# Side chains for a charged site on an Erwiniaceae thioredoxin family protein

This site on a thioredoxin family protein from Erwiniaceae mixes acidic and basic side chains with exposed leucine and tryptophan. A binder has to cover the greasy parts without stranding nearby charges, which are already well solvated by water. The starting design is a 73-residue minibinder that meets the site with two helices. All structures and binding effects here are computed, not measured.

Target sequence: MSDFQSLLAAGRDFNDYAQDGLVQEIEATHLYQQKLSAEQLPFAVQQMLASIKGRYSLLVAAEMWCPDCQRNVTAMNLLCQMQPRIEMKIISKARAERGLKDLLGVERIAIPCVAVLDAQHQPIGQFIERPQRVIDGDAATHEAYKRGELLLDTINDLLHIIMPADR

Starting binder: NEEEEEDEDEEEEEEEERRRKQRIAAWRAKIEKLKKQLKKASSKKERRKLKDEIEYYKDLIEVNANDDDFIAQ

Here is the predicted structure of the unmutated complex.
């Protein structure tokens, strides 16, 4: 049994995770859920999701107080709803510091921190904190991100990891 | 008026500290509820699940009790 498999078994699903915050944290998460629906996804993205044949796991370190988690875990949940072959399990930051940090080869866990795993629970990529467009972006891009306008970028980053592995 | 920026910074720090205490209190209450359920649980599988949930909330408290982790932006 891999260390990733043990962490997945300890993880919570999104519904349990997203109901376990302060009222304003739960409300913020609900507002982000309203910002992007399945039907608003570009047609090409919907087709990519439908074409996925393999099984994958998102092992996510996240906490409801974290605004980056409120945005990005919400986007990841939409991805999993659209393609049930991709499942998500959420662990705390403390648990990730003890069990995930060394597996990913990072010096610390910046949440949300995601290990993308294939069907054999082998890591095929990672997503750390923010989508790449935001990491590389200017102040205007960061403000759009904070408003929840770049949830699709999170989905695309994960698909860029999964699609090459999905044969 | 001229000190609104400093007042807003202090109000934000006080509000964030209040939220941190509120989160910790809520998680402690969850742990107490889970401990009561654990006393009543008889199956090995149910007891393991309850113990894992208790550890989950203890981990959340640990992160938010550390001042360095409190300032996450």
């Amino acid at each position: 049994m891999s260390d990733f498999q043990s962490l997945l078994a300890a993880g919570r699903d999104f519904n349990d995770y997203a109901q376990d915050g302060l009222v304003q944290e739960i409300e913020a998460t609900h507002l982000y859920q309203q910002k992007l629906s399945a039907e608003q996804l570009p047609f090409a993205v919907q087709q990519m999701l439908a074409s996925i044949k393999g099984r994958y796991s998102l092992l996510v370190a996240a906490e409801m107080w974290c605004p980056d988690c409120q945005r990005n875990v919400t986007a990841m949940n939409l991805l999993c709803q659209m393609q049930p072959r991709i499942e998500m399990k959420i662990i705390s930051k403390a648990r990730a510091e003890r069990g995930l940090k060394d597996l990913l080869g990072v010096e610390r866990i910046a949440i949300p921190c995601v290990a993308v795993l294939d069907a054999q629970h082998q890591p095929i990529g990672q997503f750390i904190e923010r989508p790449q467009r935001v990491i590389d972006g200017d102040a205007a891009t960061h403000e759009a991100y904070k408003r929840g306008e770049l949830l699709l970028d999170t989905i695309n980053d994960l698909l860029h990891i999964i699609m090459p592995a999905d044969r | 008026n001229e000190e609104e920026e400093e007042d807003e910074d202090e109000e934000e720090e006080e509000e964030e500290e209040r939220r941190r205490k509120q989160r910790i209190a809520a998680w402690r209450a969850k742990i107490e509820k889970l401990k009561k359920q654990l006393k009543k649980a008889s199956s090995k599988k149910e007891r393991r699940k309850l113990k894992d949930e208790i550890e989950y909330y203890k981990d959340l408290i640990e992160v938010n009790a550390n001042d360095d982790d409190f300032i996450a932006q």

Each variant is built on and compared with the working design, the best one up to that point. Substitutions are always in the binder.

## Contacts around target R12, L22 and R98

Y56→D replaces a helix 2 tyrosine that rests against target R12. Predicted binding is reduced, and the model cannot place the binder reliably. An acid might seem a natural partner for arginine, but the broad tyrosine ring probably offers packing that a short carboxylate cannot.

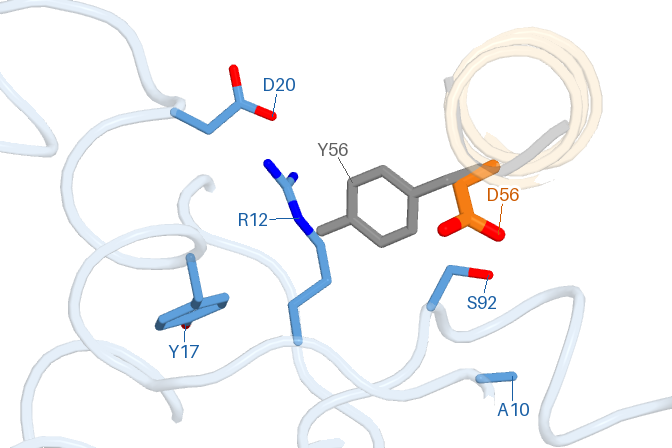
Y56→D laid onto the earlier pose near target R12, Y17 and D20, with the old side chain gray, the new one orange and target residues blue. The close-ups each come from a single predicted structure, whose polar contacts are dashed; the discussion ignores those that don't recur across predictions.

R19→T changes a helix 1 arginine that lies against target L22 and Q24. This variant ranks far lower, with no dependable pose. Threonine is short and β-branched, so it may both cover L22 poorly and destabilize the helix.

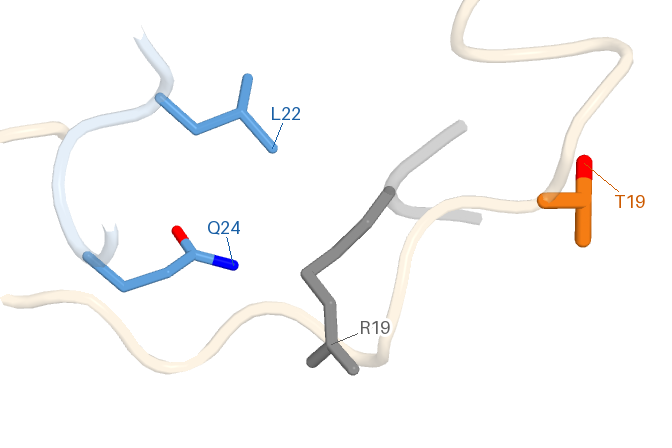
R19→T laid onto the earlier pose beside target L22 and Q24.

D59→L/L60→N alters neighbors in helix 2. D59 forms a salt bridge with target R98 and touches target A94, while L60 packs against target E63. The pair is predicted to weaken binding and leaves the docking uncertain. Losing either the charge or the leucine packing could be responsible.

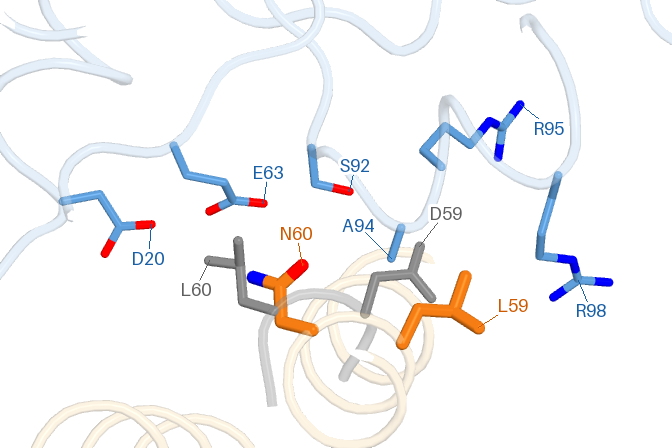
D59→L/L60→N with target E63, A94 and R98.

D59→Q changes only the aspartate that contacts target R98 and A94. The result is a large predicted loss, without a trustworthy pose. Glutamine can hydrogen-bond but is neutral and longer, which suggests that R98 favors a compact negative partner here.

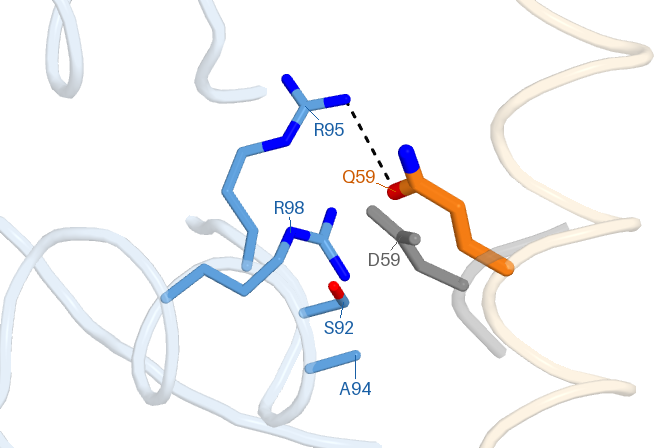
D59→Q near target A94, R95 and R98.

Y56→L puts an aliphatic side chain in place of the ring against target R12. Predicted affinity is much lower, and no clear binding mode emerges. Since neither aspartate nor leucine stands in for tyrosine, its flat aromatic surface, a good match for arginine, is probably what counts.

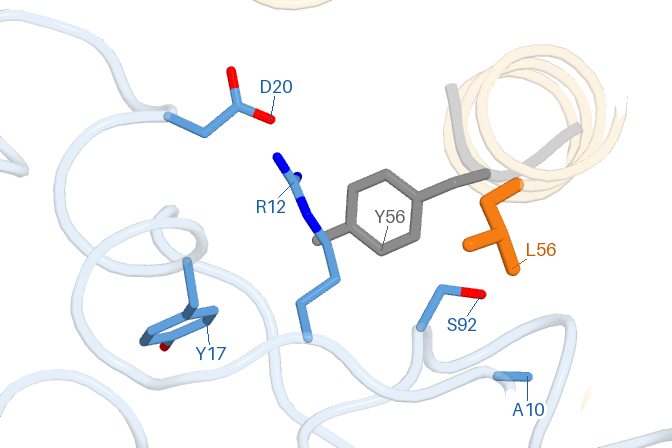
Y56→L laid onto the earlier pose near target R12, Y17 and D20.

E62→D shortens a helix 2 glutamate that only grazes target R98. It ranks lower, and the complex is not modelled with confidence. The charge is the same, so shorter reach or aspartate's weaker helix preference may be the cause.

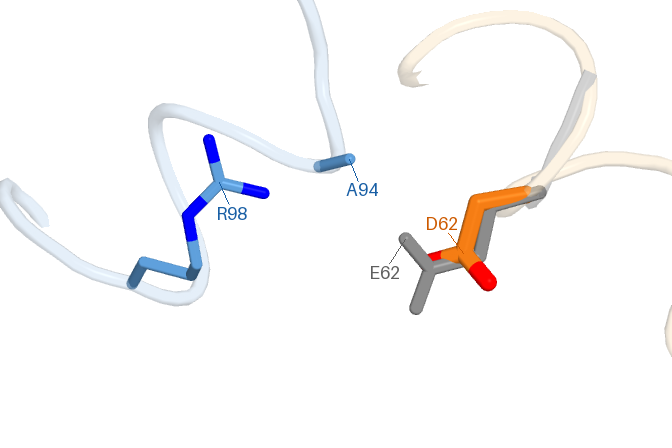
E62→D beside target A94 and R98.

## The faces of helices 1 and 2

R23→W replaces a helix 1 arginine that packs against target L22 and W65 and pairs with target E25. Predicted binding is sharply reduced, and the binder's placement becomes unreliable. Arginine supplies a nonpolar stem and a charged tip, whereas tryptophan cannot form the salt bridge and may be too bulky.

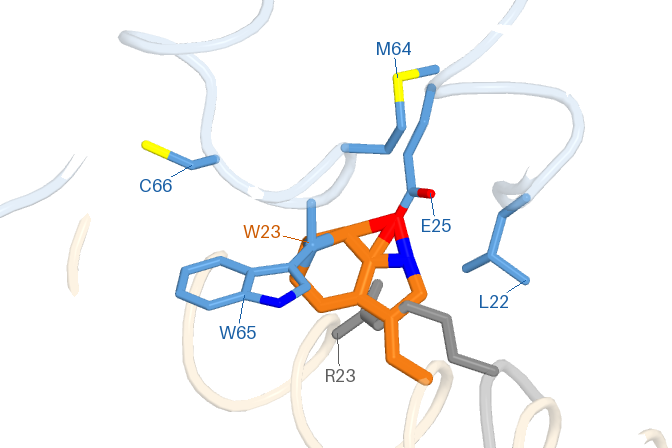
R23→W among target L22, E25 and W65.

R19→L swaps the arginine against target L22 and Q24 for leucine. This is a predicted gain, and the variant becomes the working design. L19 keeps the L22 contact but not the one with Q24, and binder Y57 loses its hydrogen bond to target R12 in this model. Unlike threonine, leucine favors helices and offers a sizeable nonpolar surface, which plausibly suits L22.

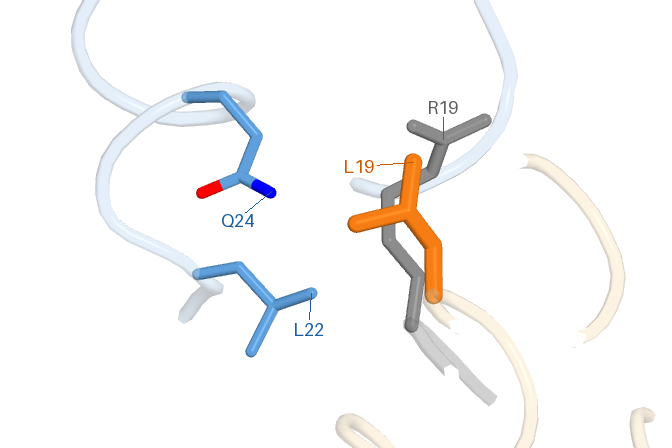
R19→L beside target L22 and Q24.

D59→T puts a small hydroxyl side chain where aspartate pairs with target R98. The variant ranks far lower and has no convincing pose. Every replacement tried at 59 removes the charge and comes with a predicted loss, pointing to the salt bridge as the likely reason.

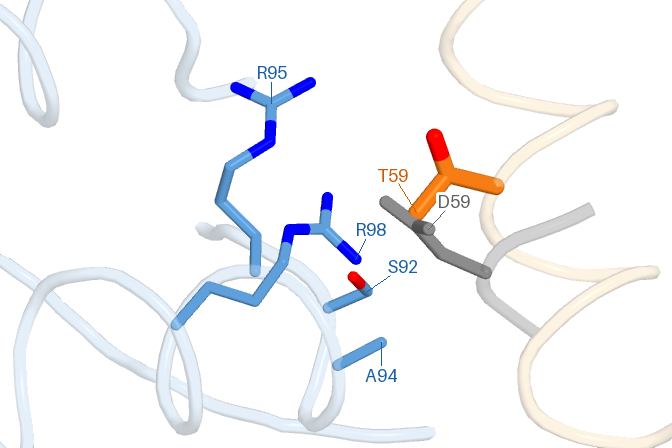
D59→T near target A94, R95 and R98.

W27→Y changes a helix 1 tryptophan that just brushes target W65. Predicted binding is improved, so Y27 is carried forward. It hydrogen-bonds to the backbone of target D20, probably a better use of this position than a glancing ring contact. Helix 2 also adjusts: binder E62 and V63 gain packing against target A94 and W65 respectively, while binder D59 loses target A94 and binder L60 loses target E63.

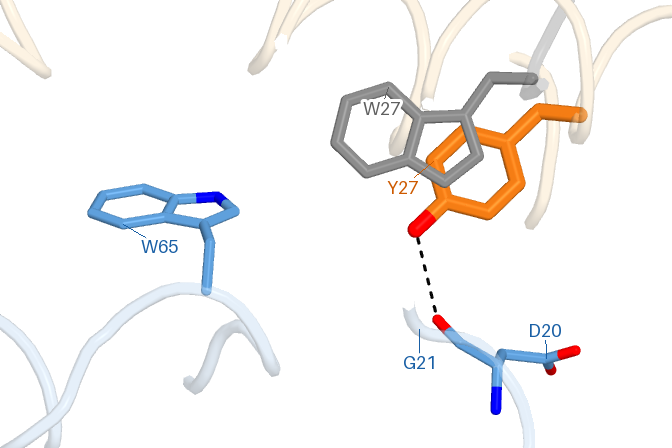
W27→Y with target D20, G21 and W65.

R18→K exchanges basic residues at a helix 1 position with no persistent target contact. Predicted binding is essentially unchanged, and R18 stays. Lysine does not engage the target either. In the binder's tail, D69 and F70 lose their packing against target K93 and W65, apparently at little cost.

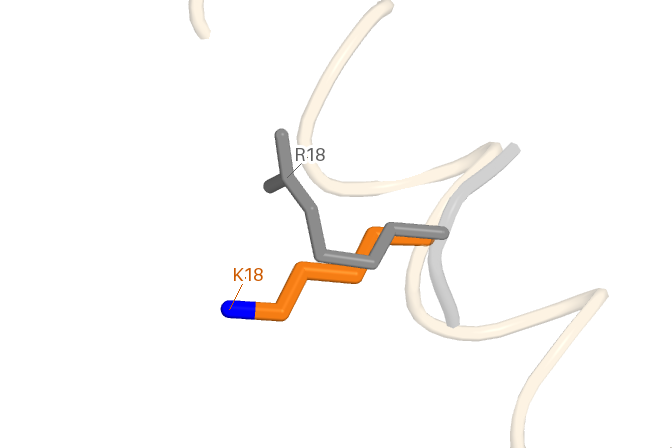
R18→K, with no target residue close enough to draw.

## Helix 2 and the C-terminal tail

D52→N/Q73→A changes a helix 2 residue and the last residue of the tail, neither in steady contact with the target. Predicted affinity is higher, and both substitutions join the working design. N52 lightly touches target A9, while A73 makes no lasting contact. That does little to explain the gain, and neither substitution can be credited alone.

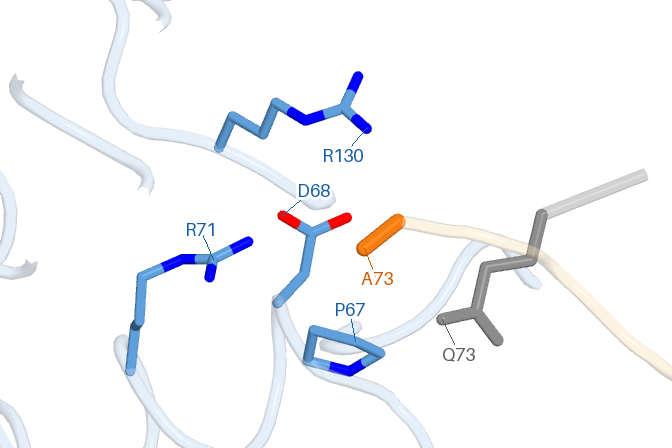
Q73→A, with the old binder laid onto the new pose, near target P67, D68, R71 and R130.

R48→A trims a helix 2 arginine that has no regular partner on the target. It ranks about the same and is not kept. Alanine also stays clear of the target, consistent with a position outside the interface.

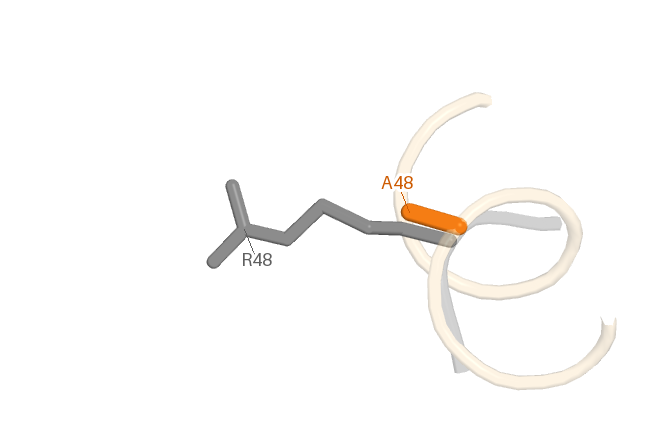
R48→A, with no target residue near enough to show.

N64→D/F70→V changes two residues by target W65: N64 in helix 2 skims it, and F70 in the tail packs against it. Together they are predicted to weaken binding greatly. D64 still skims W65, but V70 has no steady contact, and binder E53 loses its salt bridge to target R12. New packing of binder D59 on target A94 and binder D67 on target K93 evidently does not compensate. This variant alone cannot separate the two substitutions.

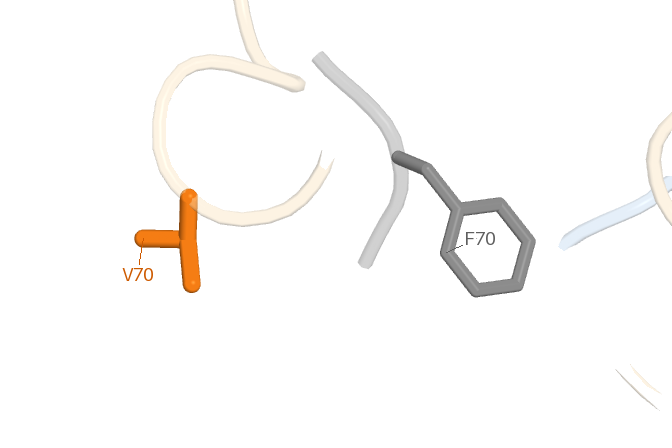
F70→V, with the old binder laid onto the new pose and no target residue close enough to draw.

N64→D alone puts a charge on the residue that skims target W65. It gives a large predicted loss, so this substitution is enough to do the damage. The pose shifts and D64 leaves the target. Binder D67 gains a salt bridge to target K93, but binder E53 loses target R12, and binder V63 loses target E63 and K93. Repulsion from acidic target residues such as E63 is one possible cause.

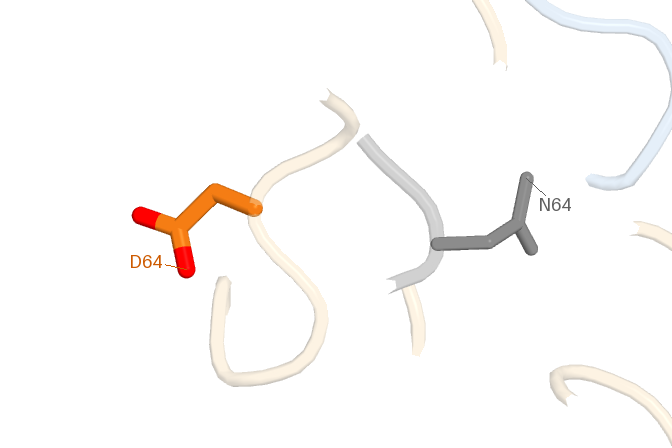
N64→D, with the old binder laid onto the new pose and no target residue in range.

A65→E/F70→V combines a change at binder A65, which has no steady target contact, with replacement of the phenylalanine on target W65. Predicted affinity holds about level, so the working design stands. Binder E65 stays off the target, while V70 packs against W65. Binder D67 now packs against target K93, and both it and binder D69 form salt bridges to that lysine. Valine seems tolerable at 70 in this pairing, though the added ion pairs bring no net gain.

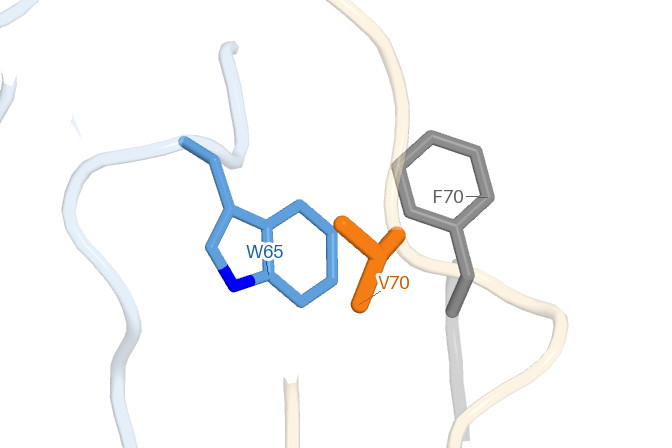
F70→V beside target W65.

## The interface as a whole

The best design carries R19→L/W27→Y/D52→N/Q73→A. It ranks far higher than the start, and its interface is predicted with confidence.

Final binder: NEEEEEDEDEEEEEEEERLRKQRIAAYRAKIEKLKKQLKKASSKKERRKLKNEIEYYKDLIEVNANDDDFIAA

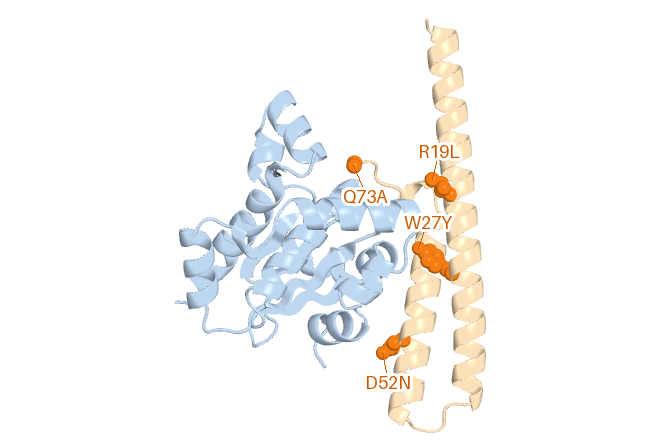
The final complex, with the target pale blue, the binder pale orange and side chains that differ from the start as orange spheres.

On helix 1, the predictions favor leucine at 19 against target L22, arginine at 23 to pack against target L22 and W65 while pairing with target E25, and tyrosine at 27 to reach the backbone of target D20. Binder Q22 and K30 add modelled contacts with target L22 and D20 respectively, though neither was varied.

On helix 2, they favor tyrosine at 56 against target R12, aspartate at 59 and glutamate at 62 for target R98, and neutral asparagine at 64. Also untested are binder E53, which pairs with target R12, binder Y57, which hydrogen-bonds to target R12 and D20 in the final model, and binder V63, which nestles among target E63, W65, K93 and A94. N52 and A73 are supported only as a pair, while positions 18 and 48, and 65 with 70, tolerate the changes tried.

The predictions argue against threonine at 19, tryptophan at 23, losing the ring at 56, neutralizing 59, shortening 62 and placing aspartate at 64. They favor charges that reach an opposite partner, with enough nonpolar surface to cover the target's exposed leucine and tryptophan.